Target, a TlpA family protein disulfide reductase from Flavobacterium (possibly one domain of it): IEASKVGKSMMNFMLPNENGVIISTNQFRGSILLLDFWASWCEPCRKQIPEITKVFEKYKNKNFKILSISLDKDKNKWLSASAKEKIQWDNVLEVEEFSSCILKGYEVNTIPATFLIDLDGIIIAENPTIQELDNYLIENVK
Starting binder, a minibinder of 89 residues: MELLRKFLEKAKDIDDEEFMEGLNKVIKEWKTSDEFKELRRELRREKRERGEGVAKKRLFRMLDELLPDLSELYRNTVRQVVYYNMLAD

Predicted complex (target, then binder):
């Protein structure tokens, strides 16, 4: 229906993390980046997190980073779910959900939604399977 | 609020790194002020009495009046960090 964002540059953005500190996507330049749009109320998103965690653990000492963007409005629900799922990577809050300029820019209309971004900031896969993600990382991390 | 306003008036002319660093500093300082605490208390009361959506819209209108010509992305960032500190819990 809609054209894929694959091949296009990532949209840079800035959002607060769990401590209220603003994190910028520009801080991940130099690493392969997985963007993960999720929410505490999204059961399919939460089911993916253990599998994403396995990949994170495998490549955490390499030039691979993950940034999760939560569509929660309630900080306590967001942080409780983050702790329960044991999210160990950068996690930020977007309280405007699907009406956000960020979600509109990525054309995210449903979650879970993930984007794999190469070292040059180019989106190279939308919603890769865990196997596709691992296959790419094996060949491309340093 | 005056500290936030002064920073935001300059924000249209600075880059993302300066914006991020400056906003983090301004919010940290503003959070300690009586003005911030009083506004937060008022908005949280409105959240309890009239709902989260009403309180959020009020907050965002107040912020938008301070931010006449910022990019949509910068405007969003300001909204998110202030909401985080006033209403998200």
């Amino acid at each position: 229906i809609e054209a894929s964002k694959v091949g296009k540059s990532m949209m840079n953005f800035m959002l607060p993390n769990e401590n209220g500190v603003i994190i910028s996507t520009n801080q991940f330049r130099g690493s392969i980046l997985l963007l993960d749009f999720w929410a505490s109320w999204c059961e399919p998103c939460r089911k993916q997190i253990p599998e994403i965690t396995k990949v994170f653990e495998k490549y955490k000492n390499k030039n691979f980073k993950i940034l999760s963007i939560s569509l929660d409005k309630d900080k306590n629900k967001w942080l409780s779910a983050s702790a329960k799922e044991k999210i160990q990577w950068d996690n930020v809050l977007e309280v405007e959900e699907f009406s956000s300029c960020i979600l509109k820019g990525y054309e995210v209309n449903t979650i879970p939604a993930t984007f794999l971004i190469d070292l040059d900031g180019i989106i190279i896969a939308e919603n890769p399977t865990i196997q596709e993600l691992d296959n790419y990382l094996i060949e491309n991390v340093k | 609020m005056e500290l936030l306003r002064k920073f935001l008036e300059k924000a249209k002319d600075i880059d993302d790194e300066e914006f991020m660093e400056g906003l983090n500093k301004v919010i940290k300082e503003w959070k300690t002020s009586d003005e911030f605490k009083e506004l937060r208390r008022e908005l949280r009361r409105e959240k309890r009495e009239r709902g989260e959506g009403v309180a959020k819209k009020r907050l965002f209108r107040m912020l938008d009046e301070l931010l006449p010509d910022l990019s949509e992305l910068y405007r969003n960032t300001v909204r998110q960090v202030v909401y985080y500190n006033m209403l998200a819990d």

The target's site has three neighbouring parts. One runs from Met11 to Gln27 and offers greasy side chains (Met14, Leu15, Pro16, Ile22) beside exposed backbone at Glu18, Asn19 and Gly20. The second, Lys73 to Trp78, brings positive charge through Lys73 and Lys75. The third, Leu93 to Ile102, brings negative charge through Glu94 and Glu96, next to Ser100 and Cys101. The binder meets this surface mainly with helices 2 and 5, while helix 4 reaches the edge near Lys73 and Glu96.

Both the structures and the outcomes below are computed: they are what a structure prediction model expects, and real binding may differ. Each mutant is built on the best design so far and replaces it only if it is predicted to do better.

The first mutant carries F60N. Phe60, on the binder's helix 4, rests its ring against the target's Glu96. The swap makes the design less likely to bind, by the model, so Phe60 stays. Asn60 finds no lasting partner on the target, and the nearby salt bridge from the binder's Arg79 to Glu96 disappears too. Asparagine is smaller and more polar than phenylalanine, which probably leaves this edge without its packing.

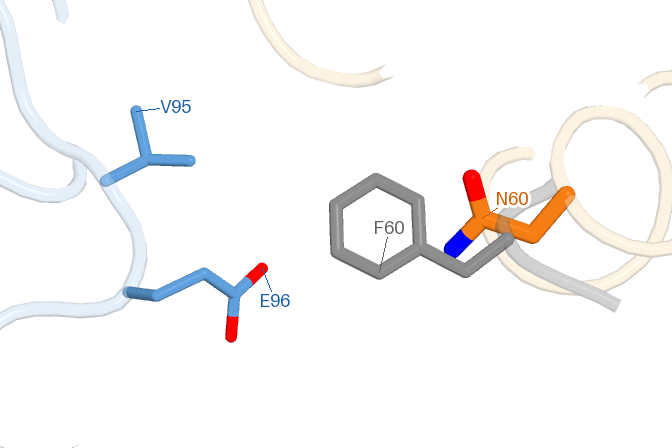
F60N, with the target's Val95 and Glu96 in blue, the old side chain in gray and the new one in orange. These views use one predicted model apiece and draw its polar contacts as dashes; only those that persist from model to model count as bonds in the text.

Next comes Y84A, near the end of helix 5. Tyr84 lies against the target's Pro16, Asn19, Gly20 and Lys75, and its side chain hydrogen-bonds to the backbone of Glu18 and Gly20. Predicted affinity falls sharply, and the swap is dropped. Ala84 keeps only Pro16, and the binder's last two residues lose contacts with Lys75 as well. The likely reason is size: alanine has neither the ring nor the hydroxyl.

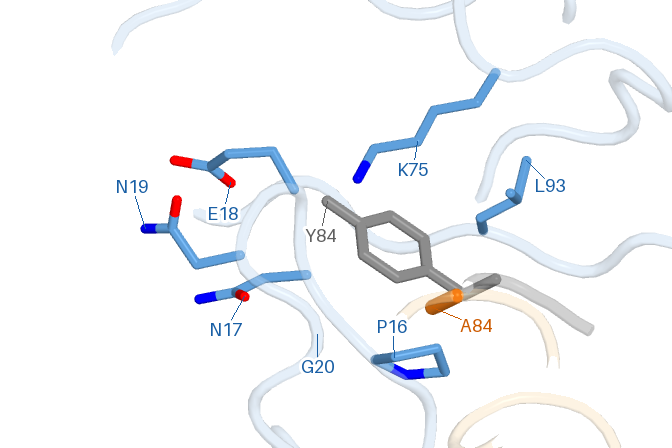
Y84A, beside the target's Pro16, Glu18, Asn19, Gly20 and Lys75.

Two swaps on helix 5 now arrive together, N76F and Q80S. Asn76 hydrogen-bonds to the target's Glu94 and touches Cys101; Gln80 packs on Leu15, Pro16 and Glu94, with hydrogen bonds to Glu94 and the backbone of Val95. The pair is much less likely to bind, by the model, and the best design so far is unchanged. Phe76 actually gains neighbours, from Leu15 across to Ile102, but Ser80 is left with only faint contact with Leu15 and Pro16. Both positions lose their hydrogen bonds, a plausible cost beside acidic residues, though the pair can't say which swap matters more.

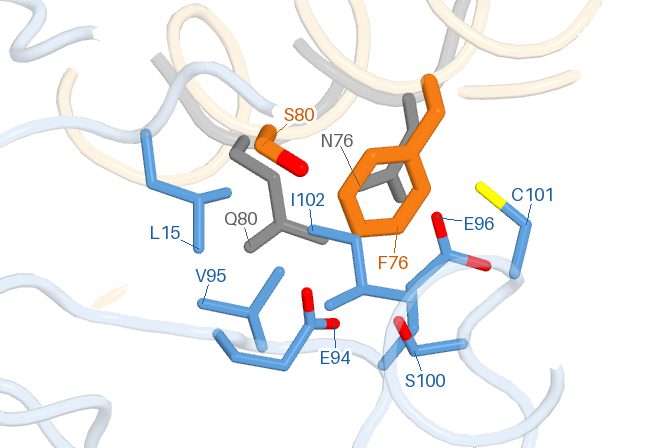
N76F and Q80S, near the target's Leu15, Glu94, Glu96, Cys101 and Ile102.

R79K and D89N are also tested as a pair. Arg79, on helix 5, forms a salt bridge with the target's Glu96, and Asp89, the binder's last residue, forms one with Lys75. Predicted affinity drops, and neither swap is kept. Lys79 has no stable contact, while Asn89 still touches Lys75 but without a charge to offer it. Losing two salt bridges probably contributes; how the loss divides between them is unknown.

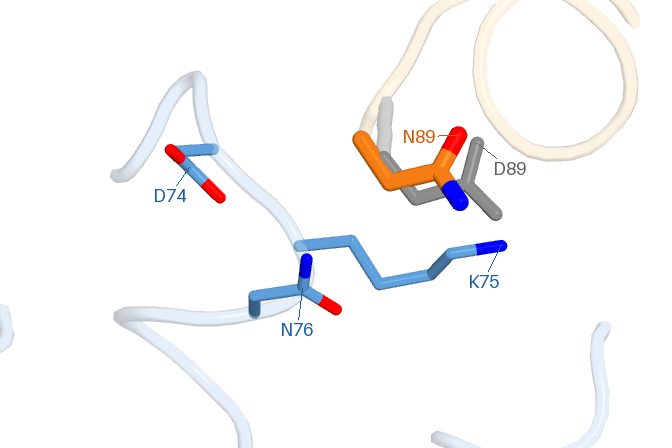
D89N, with the target's Asp74, Lys75 and Asn76.

The next mutant combines M20A on helix 2 with Q80K on helix 5. Met20 packs on the target's Ile22 and Ser24, and Gln80 holds the Leu15, Pro16, Glu94 and Val95 contacts described above. The model rates the pair less likely to bind, so both positions revert. Ala20 still reaches Ile22 but not Ser24. Lys80 gains salt bridges with Glu94 and Glu96, yet gives up Pro16 and its hydrogen bonds. The new charge pairing evidently doesn't make up for what the two swaps lose, perhaps because alanine covers so little surface.

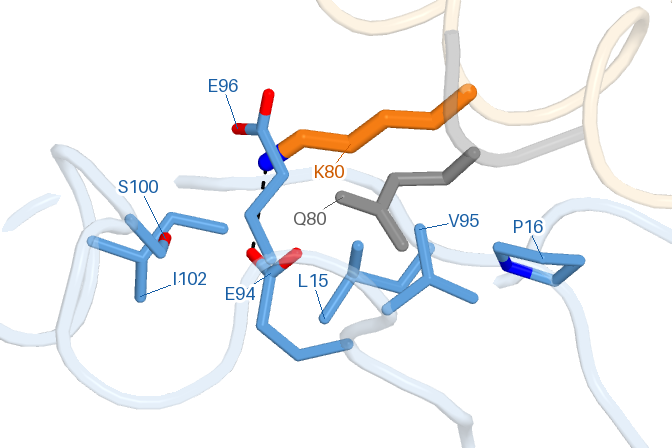
Q80K, near the target's Leu15, Pro16, Glu94, Val95 and Glu96.

F19S changes helix 2, where Phe19 packs on the target's Met14. For this single swap, predicted affinity falls a long way, and Phe19 is retained. Ser19 has no steady contact. The binder's Met20 moves onto Met14 instead, and the backbone of its Asp15 bonds to Asn26, but neither gain rescues the design. A small polar side chain is likely a poor substitute for a greasy ring facing methionine.

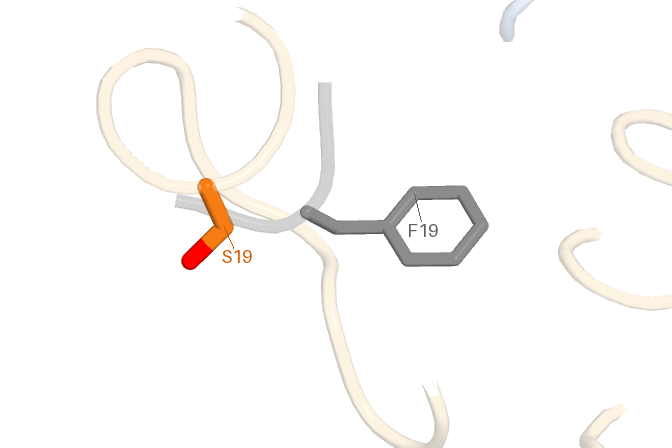
F19S, with the old binder laid onto the new pose and no target residue close enough to be drawn.

L73S and N76Y come together on helix 5. Leu73 packs on the target's Phe13, and Asn76 has its hydrogen bond to Glu94 and its contact with Cys101. By the model, this double mutant is far less likely to bind and is not carried forward. Tyr76 looks well connected, with hydrogen bonds to Glu94 and Ser100 and packing on Glu96, Cys101 and Ile102, whereas Ser73 touches nothing steadily. Losing the greasy contact with Phe13 may be part of the cost, but the pair leaves open whether Tyr76 hurts too.

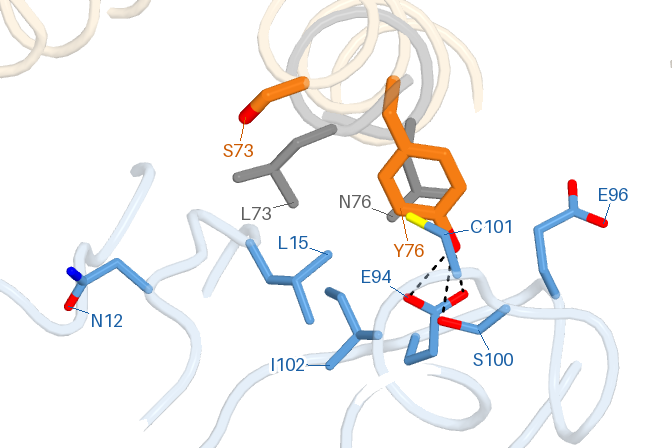
L73S and N76Y, near the target's Glu94, Glu96, Ser100, Cys101 and Ile102.

With D89W, the binder's final residue changes alone. Asp89 packs on the target's Lys75 and forms a salt bridge with it. The outcome is a plain drop in predicted affinity, and aspartate remains. Trp89 still packs on Lys75, so contact as such survives. What goes is the negative charge opposite a lysine, which is the likeliest reason.

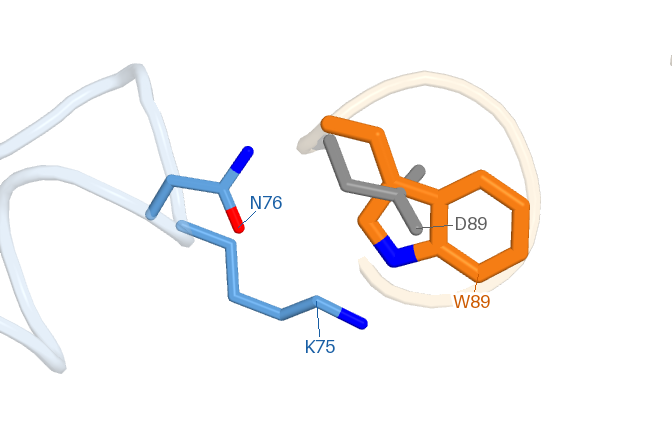
D89W, with the target's Lys75 and Asn76.

Y84N returns to the tyrosine that spans Pro16, Asn19, Gly20 and Lys75 and bonds to the target's backbone at Glu18 and Gly20. Again the design becomes much less likely to bind, by the model, and Tyr84 is kept. Asn84 forms one hydrogen bond, to Lys75, and loses everything else. Being polar is apparently not enough here; asparagine, like alanine, lacks the tyrosine's size and ring.

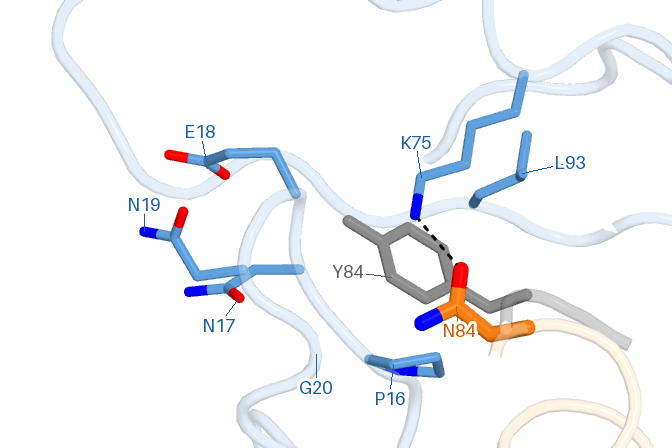
Y84N, beside the target's Pro16, Glu18, Asn19, Gly20 and Lys75.

In L23Y, the swap falls on a helix 2 leucine that packs on the target's Ile22. Predicted affinity falls heavily, and the best design so far stands. Tyr23 still packs on Ile22, so the contacts explain little of this. One possibility is that the larger, more polar side chain fits poorly in a spot that suits leucine.

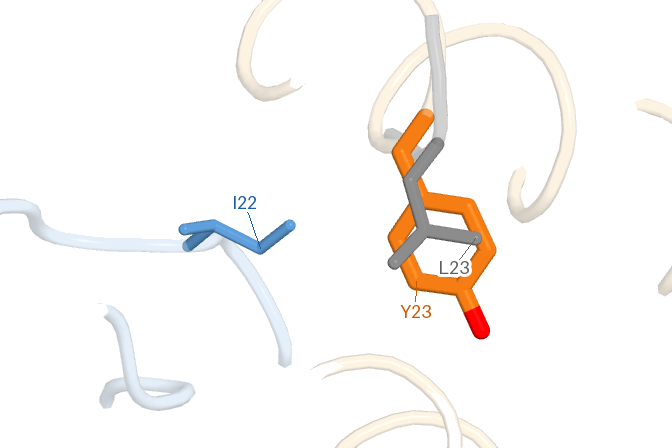
L23Y, against the target's Ile22.

L23R is paired with T77V. Leu23 packs on Ile22, while Thr77, on helix 5, hydrogen-bonds to the backbone of the target's Met14 and packs on Met14 and Ile22. The model finds this mutant far less likely to bind, and both swaps are discarded. It also can't place the binder with any certainty, so new contacts can't be read. A charged arginine beside isoleucine and a valine unable to hydrogen-bond are both plausible problems, but neither is isolated.

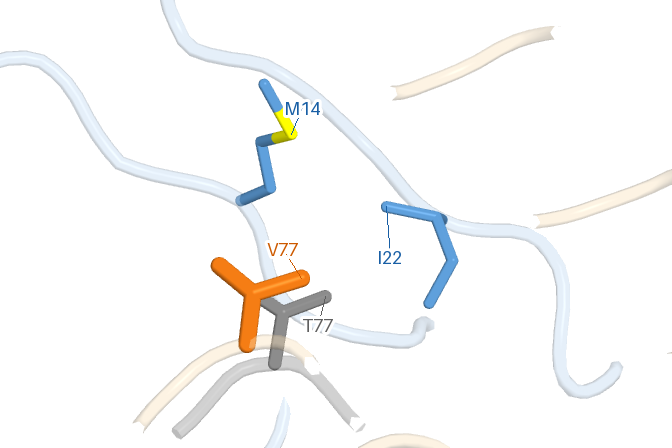
T77V, near the target's Met14 and Ile22.

M20R on helix 2 is joined by E38A on helix 3. Met20 packs on the target's Ile22 and Ser24; Glu38 has no steady contact with the target. This design is more likely to bind, by the model, and becomes the best so far, with Arg20 and Ala38 both carried forward. Arg20 packs on Met14, Ile22, Ser24 and Gln27 and hydrogen-bonds to the backbone of Ile22, although Arg79 loses its salt bridge with Glu96. Arginine's long, polar side chain probably helps by reaching further. Ala38 touches nothing, but its share in the gain is untested.

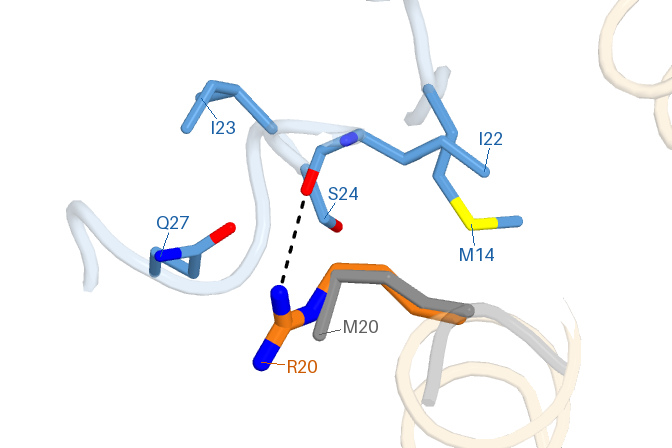
M20R, reaching the target's Met14, Ile22, Ser24 and Gln27.

On this new background, N24E and Y83F are tried together. Asn24, on helix 2, packs on the target's Val21 and Ile22 and hydrogen-bonds to the backbone of Ile22. Tyr83, on helix 5, packs on Val95 and hydrogen-bonds to the backbone of Lys73. Predicted affinity is essentially unchanged, and the swaps are not adopted. Glu24 keeps its bond to Ile22, and Phe83 keeps Val95 but, without a hydroxyl, loses Lys73. Keeping most of the contacts may explain the level result, though opposite effects could also be cancelling.

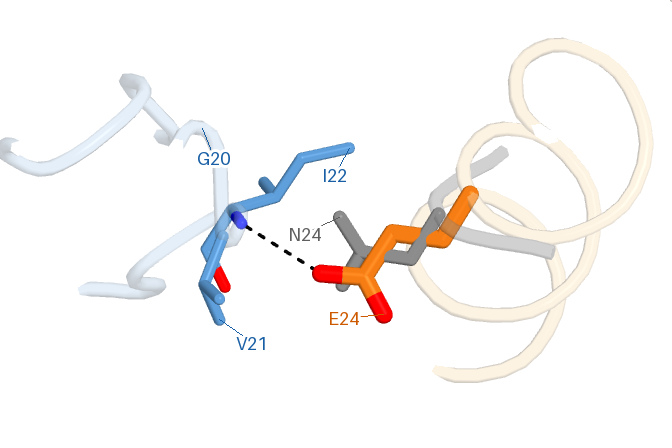
N24E, with the target's Gly20, Val21 and Ile22.

E17D is a small swap on helix 2, at a glutamate with no steady contact with the target. The model sees practically no difference, so Glu17 stays for now. Asp17 only grazes the target's Asn26, and the binder's Arg20 loses its hydrogen bond to the backbone of Ile22. The two acids carry the same charge and differ slightly in length, which fits so mild a result.

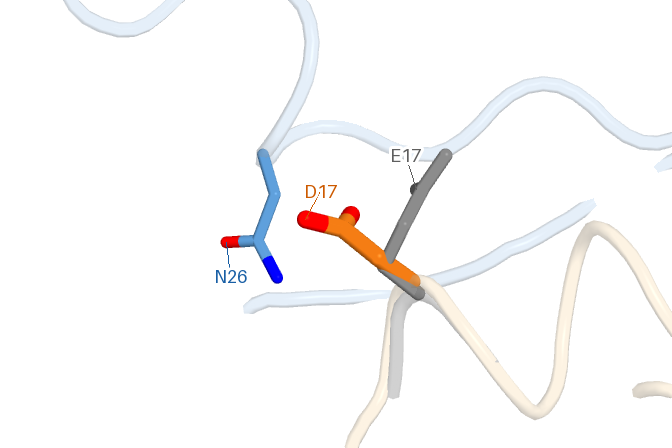
E17D, near the target's Asn26.

F60M and Y83Q alter the edge near Glu96. Phe60 packs on that glutamate, while Tyr83 packs on Val95 and bonds to the backbone of Lys73. Together they make the design less likely to bind, by the model, and both are rejected. Met60 loses its steady contact, just as Asn60 does. Gln83 keeps Val95 and trades the Lys73 bond for one to Glu96. The loss of aromatic side chains is a reasonable suspect, but the blame can't be divided.

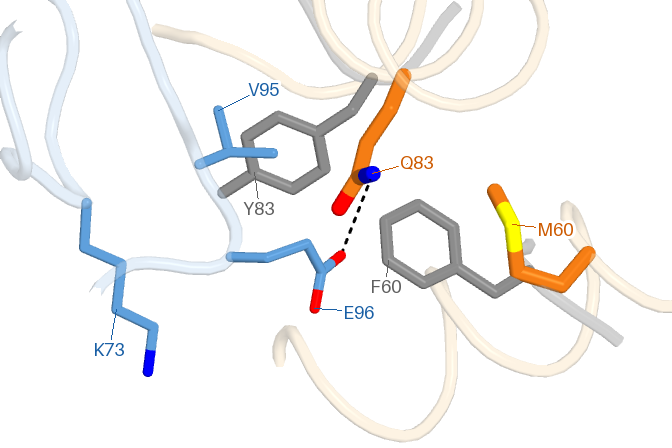
F60M and Y83Q, near the target's Lys73, Val95 and Glu96.

With N85Y, the change is next to Tyr84 on helix 5, at an asparagine that makes no steady contact with the target. Predicted affinity rises, and Tyr85 joins the best design so far. It hydrogen-bonds to the backbone of the target's Asn19 and Gly20 and packs on Gly20. The likely benefit is simple: a larger side chain with a hydroxyl reaches a surface that asparagine leaves unused.

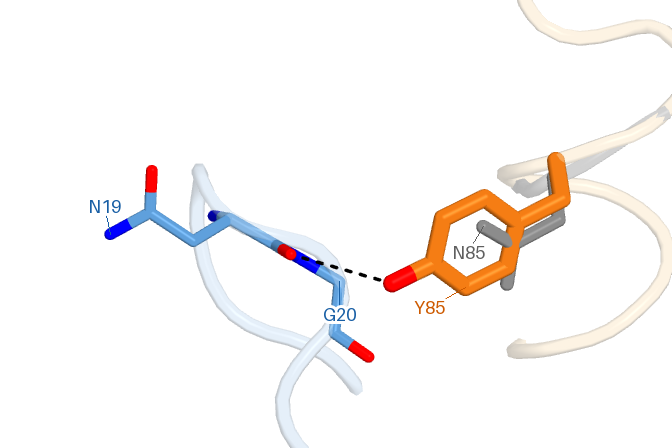
N85Y, meeting the target's Asn19 and Gly20.

E52A and Y84D form the next pair. Glu52, on helix 4, has a salt bridge with the target's Lys73; Tyr84 packs on Glu18, Asn19, Gly20 and Lys75 and bonds to the backbone of Glu18 and Gly20. The double mutant is far less likely to bind, by the model, and goes no further. Ala52 has no contact, and Asp84 keeps only Lys75, through a salt bridge. Since alanine and asparagine at 84 each do badly alone, losing the tyrosine is probably a large part of this, with the cost of E52A unresolved.

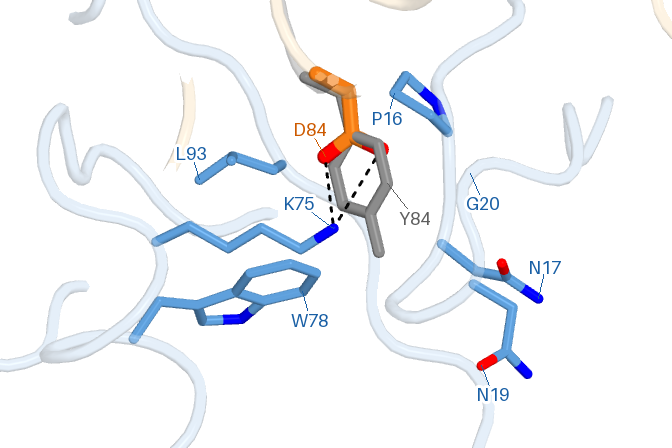
Y84D, beside the target's Pro16, Asn19, Gly20, Lys75 and Trp78.

E17D now returns alongside N76H. Glu17 has no steady contact with the target, and Asn76 bonds to Glu94 and packs on Cys101. Predicted affinity rises, and both swaps are kept. His76 hydrogen-bonds to Glu94, Glu96 and Ser100 and packs on Glu96, Ser100, Cys101 and Ile102; Arg79 regains its salt bridge with Glu96, though Arg20 and Lys56 each lose contacts. Asp17 again only grazes Asn26, and E17D alone made little difference earlier, so His76 is the likelier source of the gain. A polar aromatic ring that can carry positive charge plausibly suits this acidic patch.

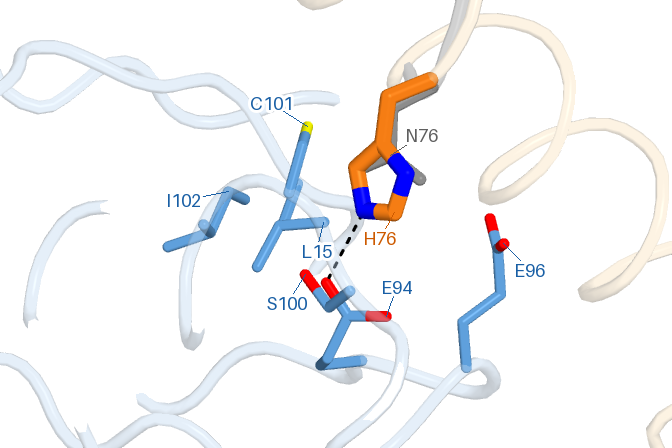
N76H, with the target's Glu94, Glu96, Ser100, Cys101 and Ile102.

This last mutant is the best overall, and the model puts it far ahead of the starting design. It carries E17D, M20R, E38A, N76H and N85Y.

Final design: MELLRKFLEKAKDIDDDEFREGLNKVIKEWKTSDEFKALRRELRREKRERGEGVAKKRLFRMLDELLPDLSELYRHTVRQVVYYYMLAD

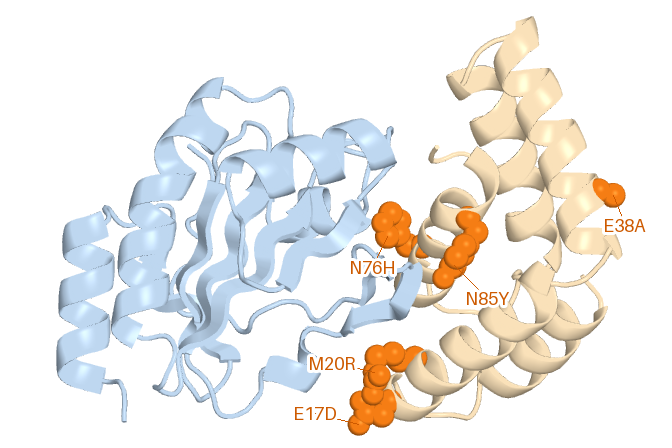
The whole final complex, with the target in pale blue, the binder in pale orange and the side chains that differ from the start as orange spheres.

For this target, the predictions favor a binder that lays two helices over the greasy strip around Met14 and Ile22 and ends among polar partners. On helix 2, they favor phenylalanine at 19 and leucine at 23; serine at 19 and tyrosine at 23 each cost a great deal alone. A long arginine at 20 looks useful, though it was tested only alongside E38A.

Helix 5 carries the most. Tyr84 is the clearest requirement: alanine and asparagine fail there alone, and aspartate fails in a pair, so small side chains are best avoided even when they can pair with Lys75. Tyr85 adds hold on the backbone of Asn19 and Gly20. Near Glu94 and Glu96, histidine at 76 looks favorable, whereas phenylalanine and tyrosine appear only in losing pairs. Gln80 is worth keeping, with the same caution, since both of its replacements were tested in pairs.

At the edges, an aromatic ring at 60 and a negative charge at 89, facing Lys75, are favored. Position 17 tolerates a change between acids. The broader lesson is that more contacts don't guarantee a better prediction: the kind of side chain, and what is lost elsewhere, count as well.